# Shaping a nanobody against phosphoribosyl-ATP pyrophosphatase

A tyrosine stands where a loop turns into a helix on phosphoribosyl-ATP pyrophosphatase, an enzyme of histidine biosynthesis. Our binder, a 126-residue nanobody, approaches this tyrosine and the charged helices around it. All structures and binding outcomes here are computed, and none is measured.

The target sequence: MGERTANVEPRPVGPVLEELAATIAGRWDADPEASYTVRLLKGPEDRVLKKVCEEAVEVALASKDGDHDHVRYEAADLVYHLMVCLERQGVSLEELAGELAARFK

The starting nanobody: QVQLVESGGGLVQAGDSLRLSCAASGRTSIIIATAWFRQAPGKEREFVAAIVMDDGGTYYADSVRGRFTISKDNAKNTVNLRMNSLKSEDTAIYYCAAMVNPINDPFDEPESYSYWGQGTQVTVSS

Backbone model:
């Protein structure tokens, strides 16, 4: 698993997350049977909530293993599913950033 | 890494049934969905069926809906395709594929799948 994603080139955080948010939001217009993301956006709420919890556990397990690349992989899965959850709730990436920025003080 | 190995192909008569299996090994916990695609000579690879690994949701191409059934066996790390009422049009190499990236995620697009088996031949004689 770590070797599955070995040596991923670093990229700017903001633009990547903005692109991901736009990609997820664009899936509302897709055929309900067309994609995994549409299934999470339009299916029962508990489906995405379960995935968020499961991926958080996978990040924790990868961290206990001390496997850098595996932690990166599972963290990306967690961020993806969390952002799908936020999209379902109408919480924008800008709102999330505002919440975090307010806490710097 | 994920490795996929198909089995169960062969020569059958129209109207017969056949069961294909896809055995997964390696880091199988990263597989979001497993699918079967097929490719007849001179044609593009086409989607047959997919199953979502965590909850068993299934999706079928219209050409096979009602005749084929995709299922999973978690204990054996296998995904199966039961093909009933086979027709000569079903003759193809059948490929198992694994989706691990949720972002490029249409079930019926080959580009959504990162890992592929070597294929198993199904031939349906009339």
């Amino acid at each position: 698993m770590g070797e599955r994603t070995a040596n991923v080139e670093p990229r700017p955080v903001g633009p990547v997350l903005e692109e991901l948010a736009a990609t997820i939001a664009g899936r509302w217009d897709a055929d309900p049977e067309a994609s995994y993301t549409v299934r999470l956006l339009k299916g029962p709420e508990d489906r995405v909530l379960k995935k968020v919890c499961e991926e958080a556990v996978e990040v924790a397990l990868a961290s206990k293993d001390g496997d850098h690349d595996h932690v990166r992989y599972e963290a990306a899965d967690l961020v993806y599913h969390l952002m799908v959850c936020l999209e379902r709730q109408g919480v924008s990436l800008e709102e999330l950033a505002g919440e975090l920025a307010a806490r710097f003080k | 890494q994920v490795q996929l190995v198909e089995s169960g192909g062969g020569l059958v008569q129209a109207g017969d049934s056949l069961r294909l299996s896809c055995a997964a090994s390696g880091r199988t916990s990263i597989i979001i969905a497993t699918a079967w695609f097929r490719q007849a000579p001179g044609k593009e690879r086409e989607f047959v069926a997919a199953i979502v690994m965590d909850d068993g949701g299934t999706y079928y191409a219209d050409s096979v809906r009602g005749r084929f059934t995709i299922s999973k066996d978690n204990a054996k790390n296998t995904v199966n395709l039961r093909m009933n009422s086979l027709k000569s049009e079903d003759t193809a190499i059948y490929y198992c594929a694994a989706m691990v990236n949720p972002i490029n995620d249409p079930f019926d697009e080959p580009e959504s799948y990162s890992y592929w088996g070597q294929g198993t031949q199904v031939t349906v004689s009339s």

Numbering runs sequentially along each chain, without an antibody scheme. Every change is in the binder, and each variant is compared with the baseline, the best design up to that point.

## Around the target's Tyr36

What is the predicted binding verdict on p.Ile30Arg with p.Pro102Gln? Favorable: stronger binding. In CDR1, Arg30 lies against target Tyr73, as isoleucine does. In CDR3, Gln102 keeps proline's contacts with target Tyr36, Thr37 and Tyr80 and adds a hydrogen bond to Asp77. Glutamine's amide suits an acidic partner, which may explain the gain, although the two changes are not separated. Both enter the baseline.

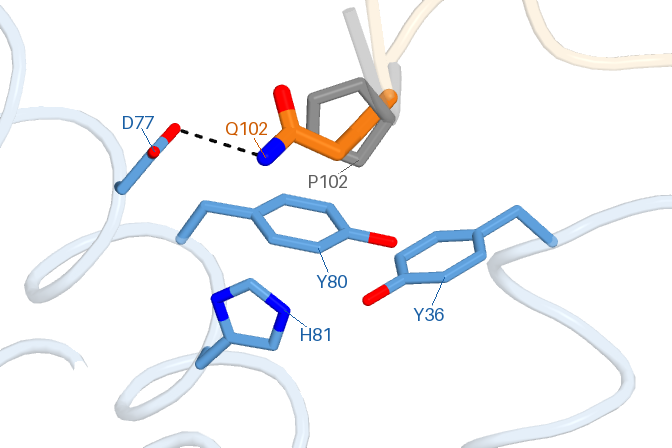
The p.Pro102Gln change beside target Tyr36, Asp77 and Tyr80, with the old side chain gray, the new one orange and target residues blue. These views use one predicted model apiece and draw its polar contacts as dashes; the text follows the consensus of the predictions, so the two can differ.

Is predicted binding lower or higher after p.Arg30Ile, p.Gln102Pro and p.Ser114Ala? Lower. Ile30 only grazes target Tyr73, and Pro102 lacks glutamine's hydrogen bonds to target Asp77 and Thr37. Ala114 in CDR3 gains a contact with target Arg4, which apparently does not compensate. The result is consistent with the restored residues being the poorer pair, and the baseline stays.

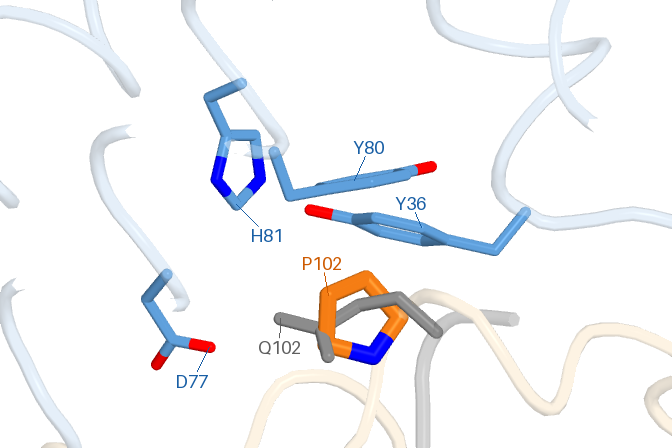
The p.Gln102Pro change near target Tyr36, Asp77 and Tyr80.

Is the p.Phe107Tyr variant predicted to be the better binder? No, it is predicted to be far worse, and no reliable complex emerges. In the baseline, this CDR3 phenylalanine rests against target Glu33, Ala34, Ser35, Tyr36 and Arg39, while its backbone hydrogen-bonds to that of Ala34. Tyrosine adds only a hydroxyl, so the ring's tip may have no room or no partner for a polar group.

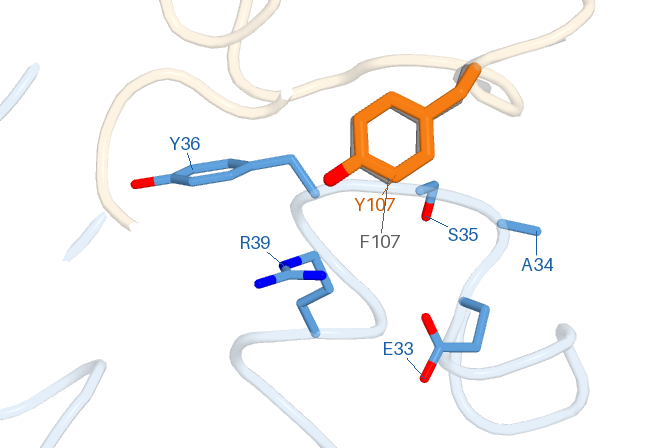
The p.Phe107Tyr change beside target Glu33, Ala34, Ser35, Tyr36 and Arg39.

What verdict describes the predicted binding consequence of p.Ile103Val? Improvement. The shorter CDR3 side chain trades contact with target Leu20 for Thr23 and keeps its backbone hydrogen bond to target Arg27. Elsewhere, the binder's own Arg27 engages target Asp67 and His70, while Gln102 loses contact with target Tyr36 and Thr37. A smaller branched residue may let the loop settle more comfortably. Val103 joins the baseline.

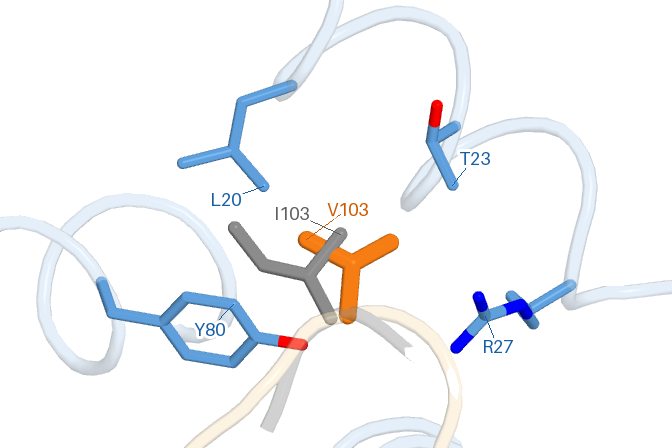
The p.Ile103Val change among target Leu20, Thr23, Arg27 and Tyr80.

## The charged helices and neighboring surface

Would leaving p.Asp54Lys with p.Asp105Tyr off the panel mean missing a better binder? No, predicted binding declines sharply, with no dependable pose. Baseline Asp54 in CDR2 forms a salt bridge with target Lys51, so lysine would put like charges together. Asp105 in CDR3 pairs with target Arg27 and hydrogen-bonds to Ser35 and Thr37, a role that a bulky, neutral ring is unlikely to fill. Either change could be responsible.

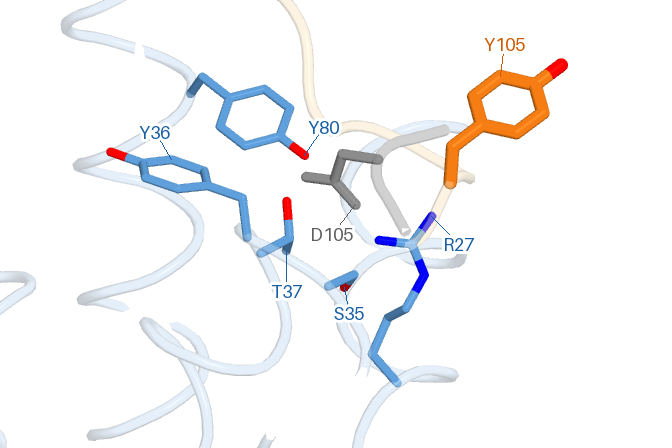
The p.Asp105Tyr change, laid onto the baseline pose, near target Arg27, Ser35, Tyr36 and Thr37.

How does the predicted verdict fall on p.Ile32Met? Unfavorable: much weaker binding. Both residues at this CDR1 position touch target Tyr36. Binder Arg27 loses its contacts with target His70, but that hardly explains so large a drop. Compact, branched isoleucine may support the binder's loops in a way that flexible methionine does not.

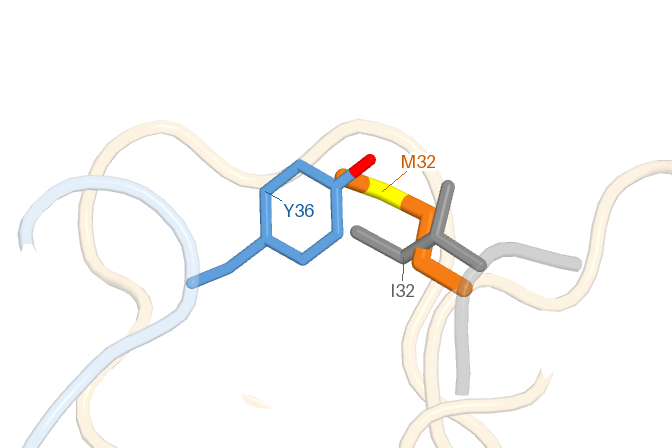
The p.Ile32Met change next to target Tyr36.

Does predicted binding go down or up with p.Ile32Tyr and p.Asp54Tyr? Far down, and the model cannot place the binder with confidence. One large ring replaces the isoleucine against target Tyr36, and the other removes the charge that pairs with target Lys51. Crowding and the missing salt bridge are both plausible causes.

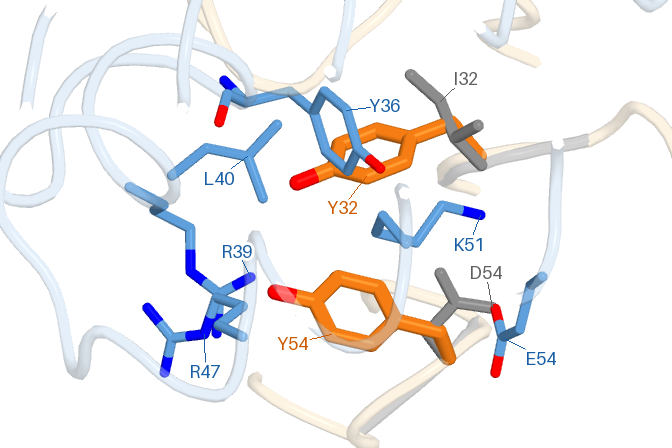
The p.Ile32Tyr and p.Asp54Tyr changes, laid onto the baseline pose, near target Tyr36, Arg39, Lys51 and Glu54.

Does p.Val52Pro make the better binder in the model? No, it is predicted to be worse. Proline touches target Arg39 just as valine does, so the contacts offer no explanation. Proline restricts the backbone and lacks an amide hydrogen, which could disturb the shape of CDR2.

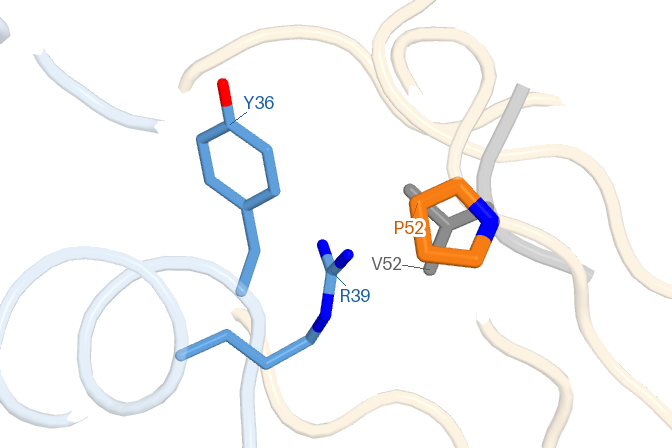
The p.Val52Pro change near target Tyr36 and Arg39.

What is expected of binding after p.Glu109Arg? Decline. Neither side chain at this CDR3 position holds a lasting contact with the target, yet binder Asp54 loses its salt bridge to target Lys51. Any effect of the charge reversal is probably indirect. The baseline keeps Glu109.

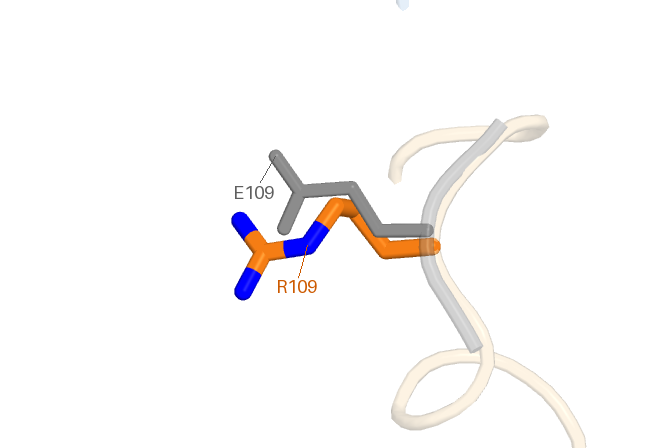
The p.Glu109Arg change, with no target residue close enough to draw.

## CDR3 along the target's loop

Would skipping p.Val103Ile with p.Phe107Pro cost us a better binder? No, predicted binding falls steeply, and no trustworthy pose remains. Isoleucine replaces the valine beside target Thr23. Proline removes both the ring that lies along the target's loop and the backbone amide hydrogen available to target Ala34. Because earlier designs with Ile103 do form a complex, Pro107 is the likelier cause.

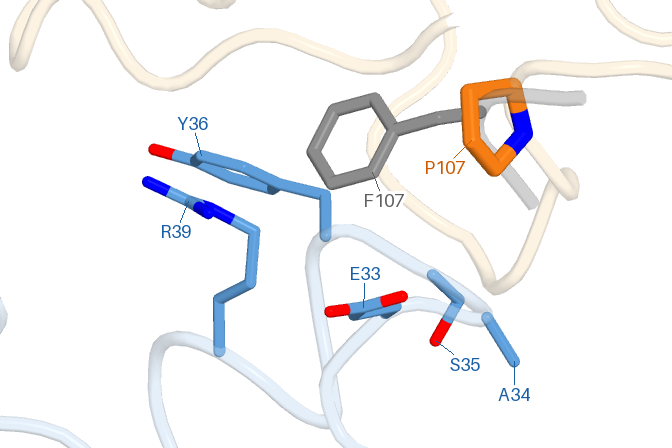
The p.Phe107Pro change beside target Glu33, Ala34, Ser35, Tyr36 and Arg39.

What verdict does the prediction give p.Pro106Tyr with p.Glu109Arg? Favorable: stronger binding. Pro106 only brushes target Ala34 and Ser35, whereas tyrosine spreads across both and reaches Arg27 and Ala30. The binder shifts, with Gln102 regaining target Tyr36 and Thr37 and binder Arg27 releasing target Asp67 and His70. Arg109 still makes no sustained contact and is unfavorable alone, so the new ring probably supplies the gain. Both changes carry forward.

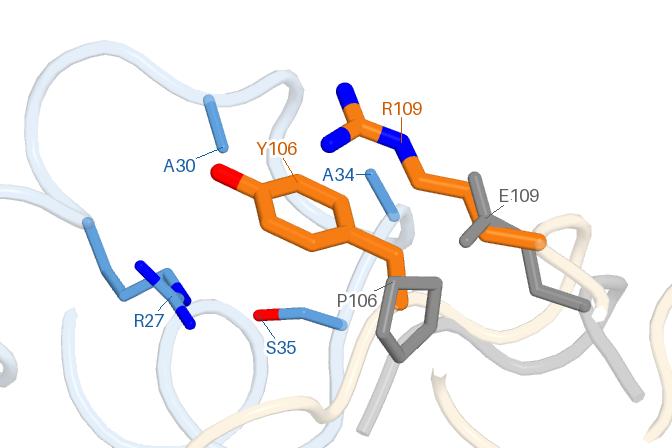
The p.Pro106Tyr and p.Glu109Arg changes, with target Arg27, Ala30, Ala34 and Ser35.

Is modelled binding lower or higher after p.Tyr59Lys, p.Val103Ile and p.Asp105Val? Much lower. Position 59 in CDR2 scarcely reaches target Glu33 with either residue. Ile103 touches target Leu20 and Tyr80 but lacks the backbone bond to target Arg27. Val105 gives up aspartate's salt bridge to that arginine and its hydrogen bonds to Tyr36 and Thr37. This lost polar network is the leading suspect, although it is not tested alone.

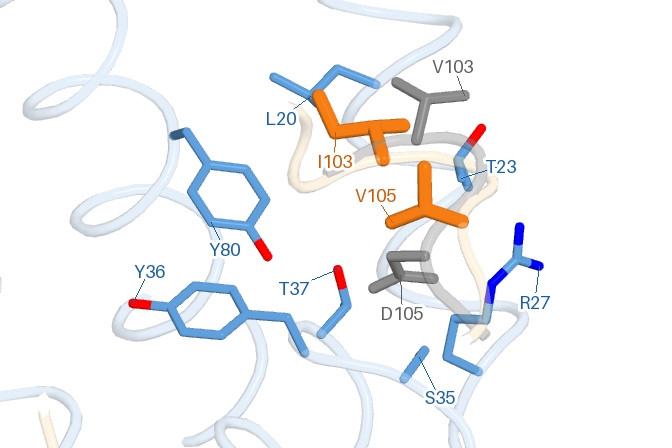
The p.Asp105Val and p.Val103Ile changes near target Leu20, Arg27, Tyr36, Thr37 and Tyr80.

Is p.Phe107Asn predicted to outperform the baseline? No, it is predicted to be far worse. Asparagine retains the backbone bond to target Ala34 and adds a hydrogen bond to the backbone of Glu33. However, it loses the ring's broad contact from target Glu33 through Tyr36 and with Arg39. A small polar group seems a poor exchange for that nonpolar surface.

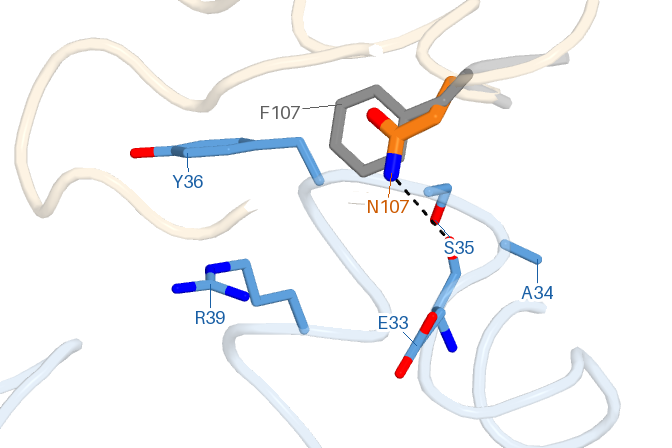
The p.Phe107Asn change beside target Glu33, Ala34, Ser35, Tyr36 and Arg39.

Which word sums up the predicted binding effect of p.Arg30Lys with p.Phe107Leu? Decline. Lys30 preserves the contact with target Tyr73. Leu107 keeps the backbone bond, but its packing shrinks to target Ala34. Leucine is nonpolar yet probably too small to replace the ring, though a contribution from Lys30 cannot be excluded.

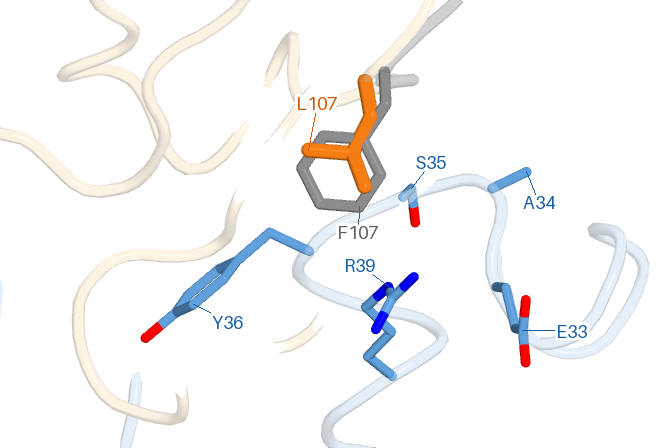
The p.Phe107Leu change near target Glu33, Ala34, Ser35, Tyr36 and Arg39.

Would omitting p.Val103Arg, p.Tyr106Asp and p.Phe107Tyr as a set mean overlooking a better binder? No, predicted binding drops heavily, and the pose becomes uncertain. Arg103 would bring positive charge near target Arg27, and Asp106 removes the ring covering target Ala30, Ala34 and Ser35. Tyr107 by itself already upsets an earlier baseline, so this result says little about the other two.

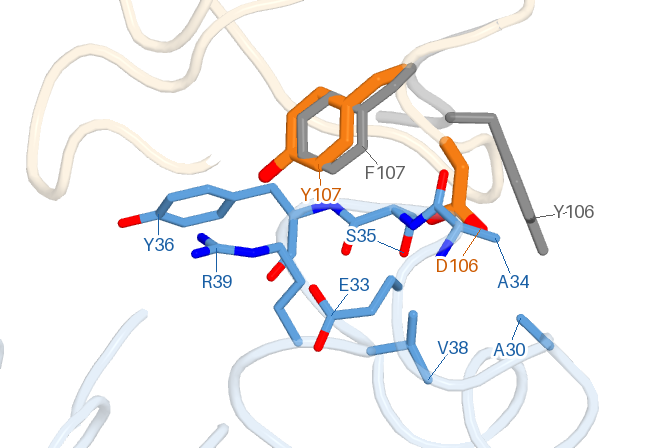
The p.Phe107Tyr and p.Tyr106Asp changes, laid onto the baseline pose, near target Ala30, Ala34, Ser35, Tyr36 and Arg39.

## The edges of the interface

What is the computed binding verdict on p.Arg27Ile, p.Val100Leu and p.Asn104Arg? Favorable: stronger binding. The binder's Arg27 in CDR1 has no persistent partner in this baseline, while Ile27 touches target Glu3. In CDR3, position 100 stays clear of the target, and position 104 loses a faint contact with target Arg27. Binder Tyr59 also gains contact with target Ala34. These modest differences do not show which change matters, and all three enter the baseline.

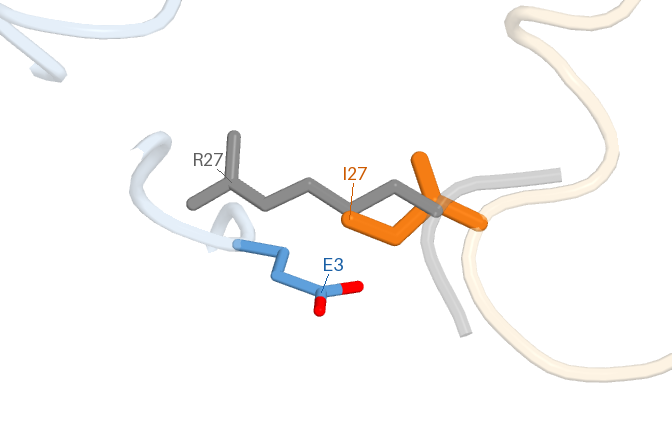
The p.Arg27Ile change beside target Glu3.

Does p.Tyr106Asp leave predicted binding lower or higher? Lower. Aspartate only skims target Ala34 and Ser35, losing the ring's reach to Arg27 and Ala30, and binder Asp105 loses its hydrogen bond to target Ser35. No salt bridge to the nearby arginine appears. With proline also making little contact here, the position seems to favor a broad side chain. Tyr106 stays.

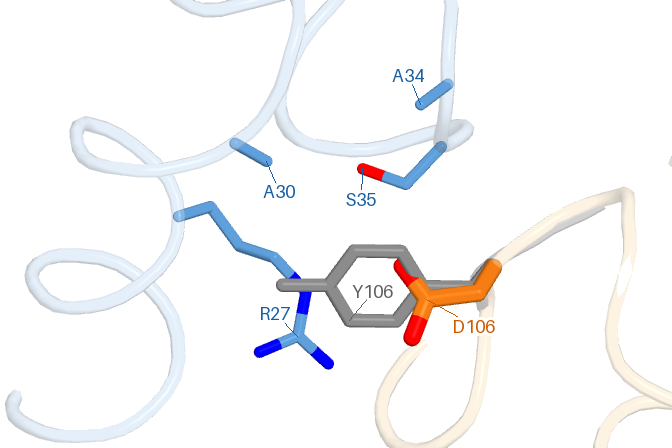
The p.Tyr106Asp change near target Arg27, Ala30, Ala34 and Ser35.

## The whole interface

The best design carries p.Arg27Ile, p.Ile30Arg, p.Val100Leu, p.Pro102Gln, p.Ile103Val, p.Asn104Arg, p.Pro106Tyr and p.Glu109Arg. It is predicted to bind far better than the starting nanobody, and its interface is modelled with confidence.

Its sequence: QVQLVESGGGLVQAGDSLRLSCAASGITSRIIATAWFRQAPGKEREFVAAIVMDDGGTYYADSVRGRFTISKDNAKNTVNLRMNSLKSEDTAIYYCAAMLNQVRDYFDRPESYSYWGQGTQVTVSS

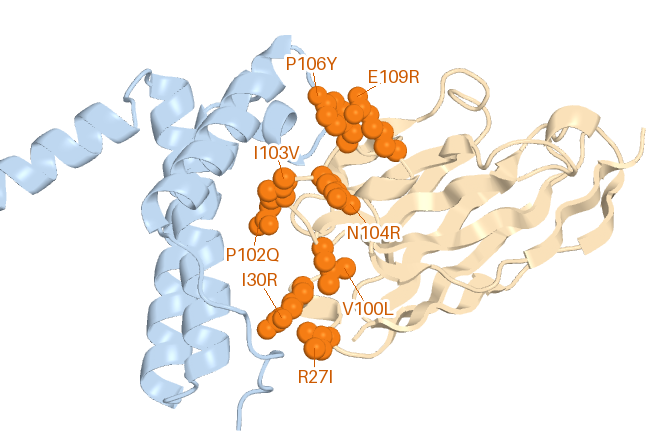
The whole final complex, with the target pale blue, the binder pale orange and side chains that differ from the start as orange spheres.

The predictions favor a CDR3 that lies closely along the target from Glu33 to Arg39. They prefer phenylalanine at binder position 107, a broad ring such as tyrosine at 106, and aspartate at 105 to link target Arg27, Ser35 and Thr37. Valine is preferred to isoleucine at 103. Glutamine at 102 offers an amide to target Asp77, although its benefit appears only in combination.

Outside CDR3, the favored design keeps Ile32 and Val52 against target Tyr36, Arg30 against target Tyr73, and the acidic Asp54 and Asp55 facing target Lys51, Arg39 and Arg47. Asp55 is never varied, so its role rests on contacts alone.

The predictions argue against polar or smaller replacements for Phe107, even tyrosine, and against methionine at 32, proline at 52 and aspartate at 106. Every variant that removes the negative charge at 54 or 105 also fares much worse, always alongside other changes, so those acids are best retained.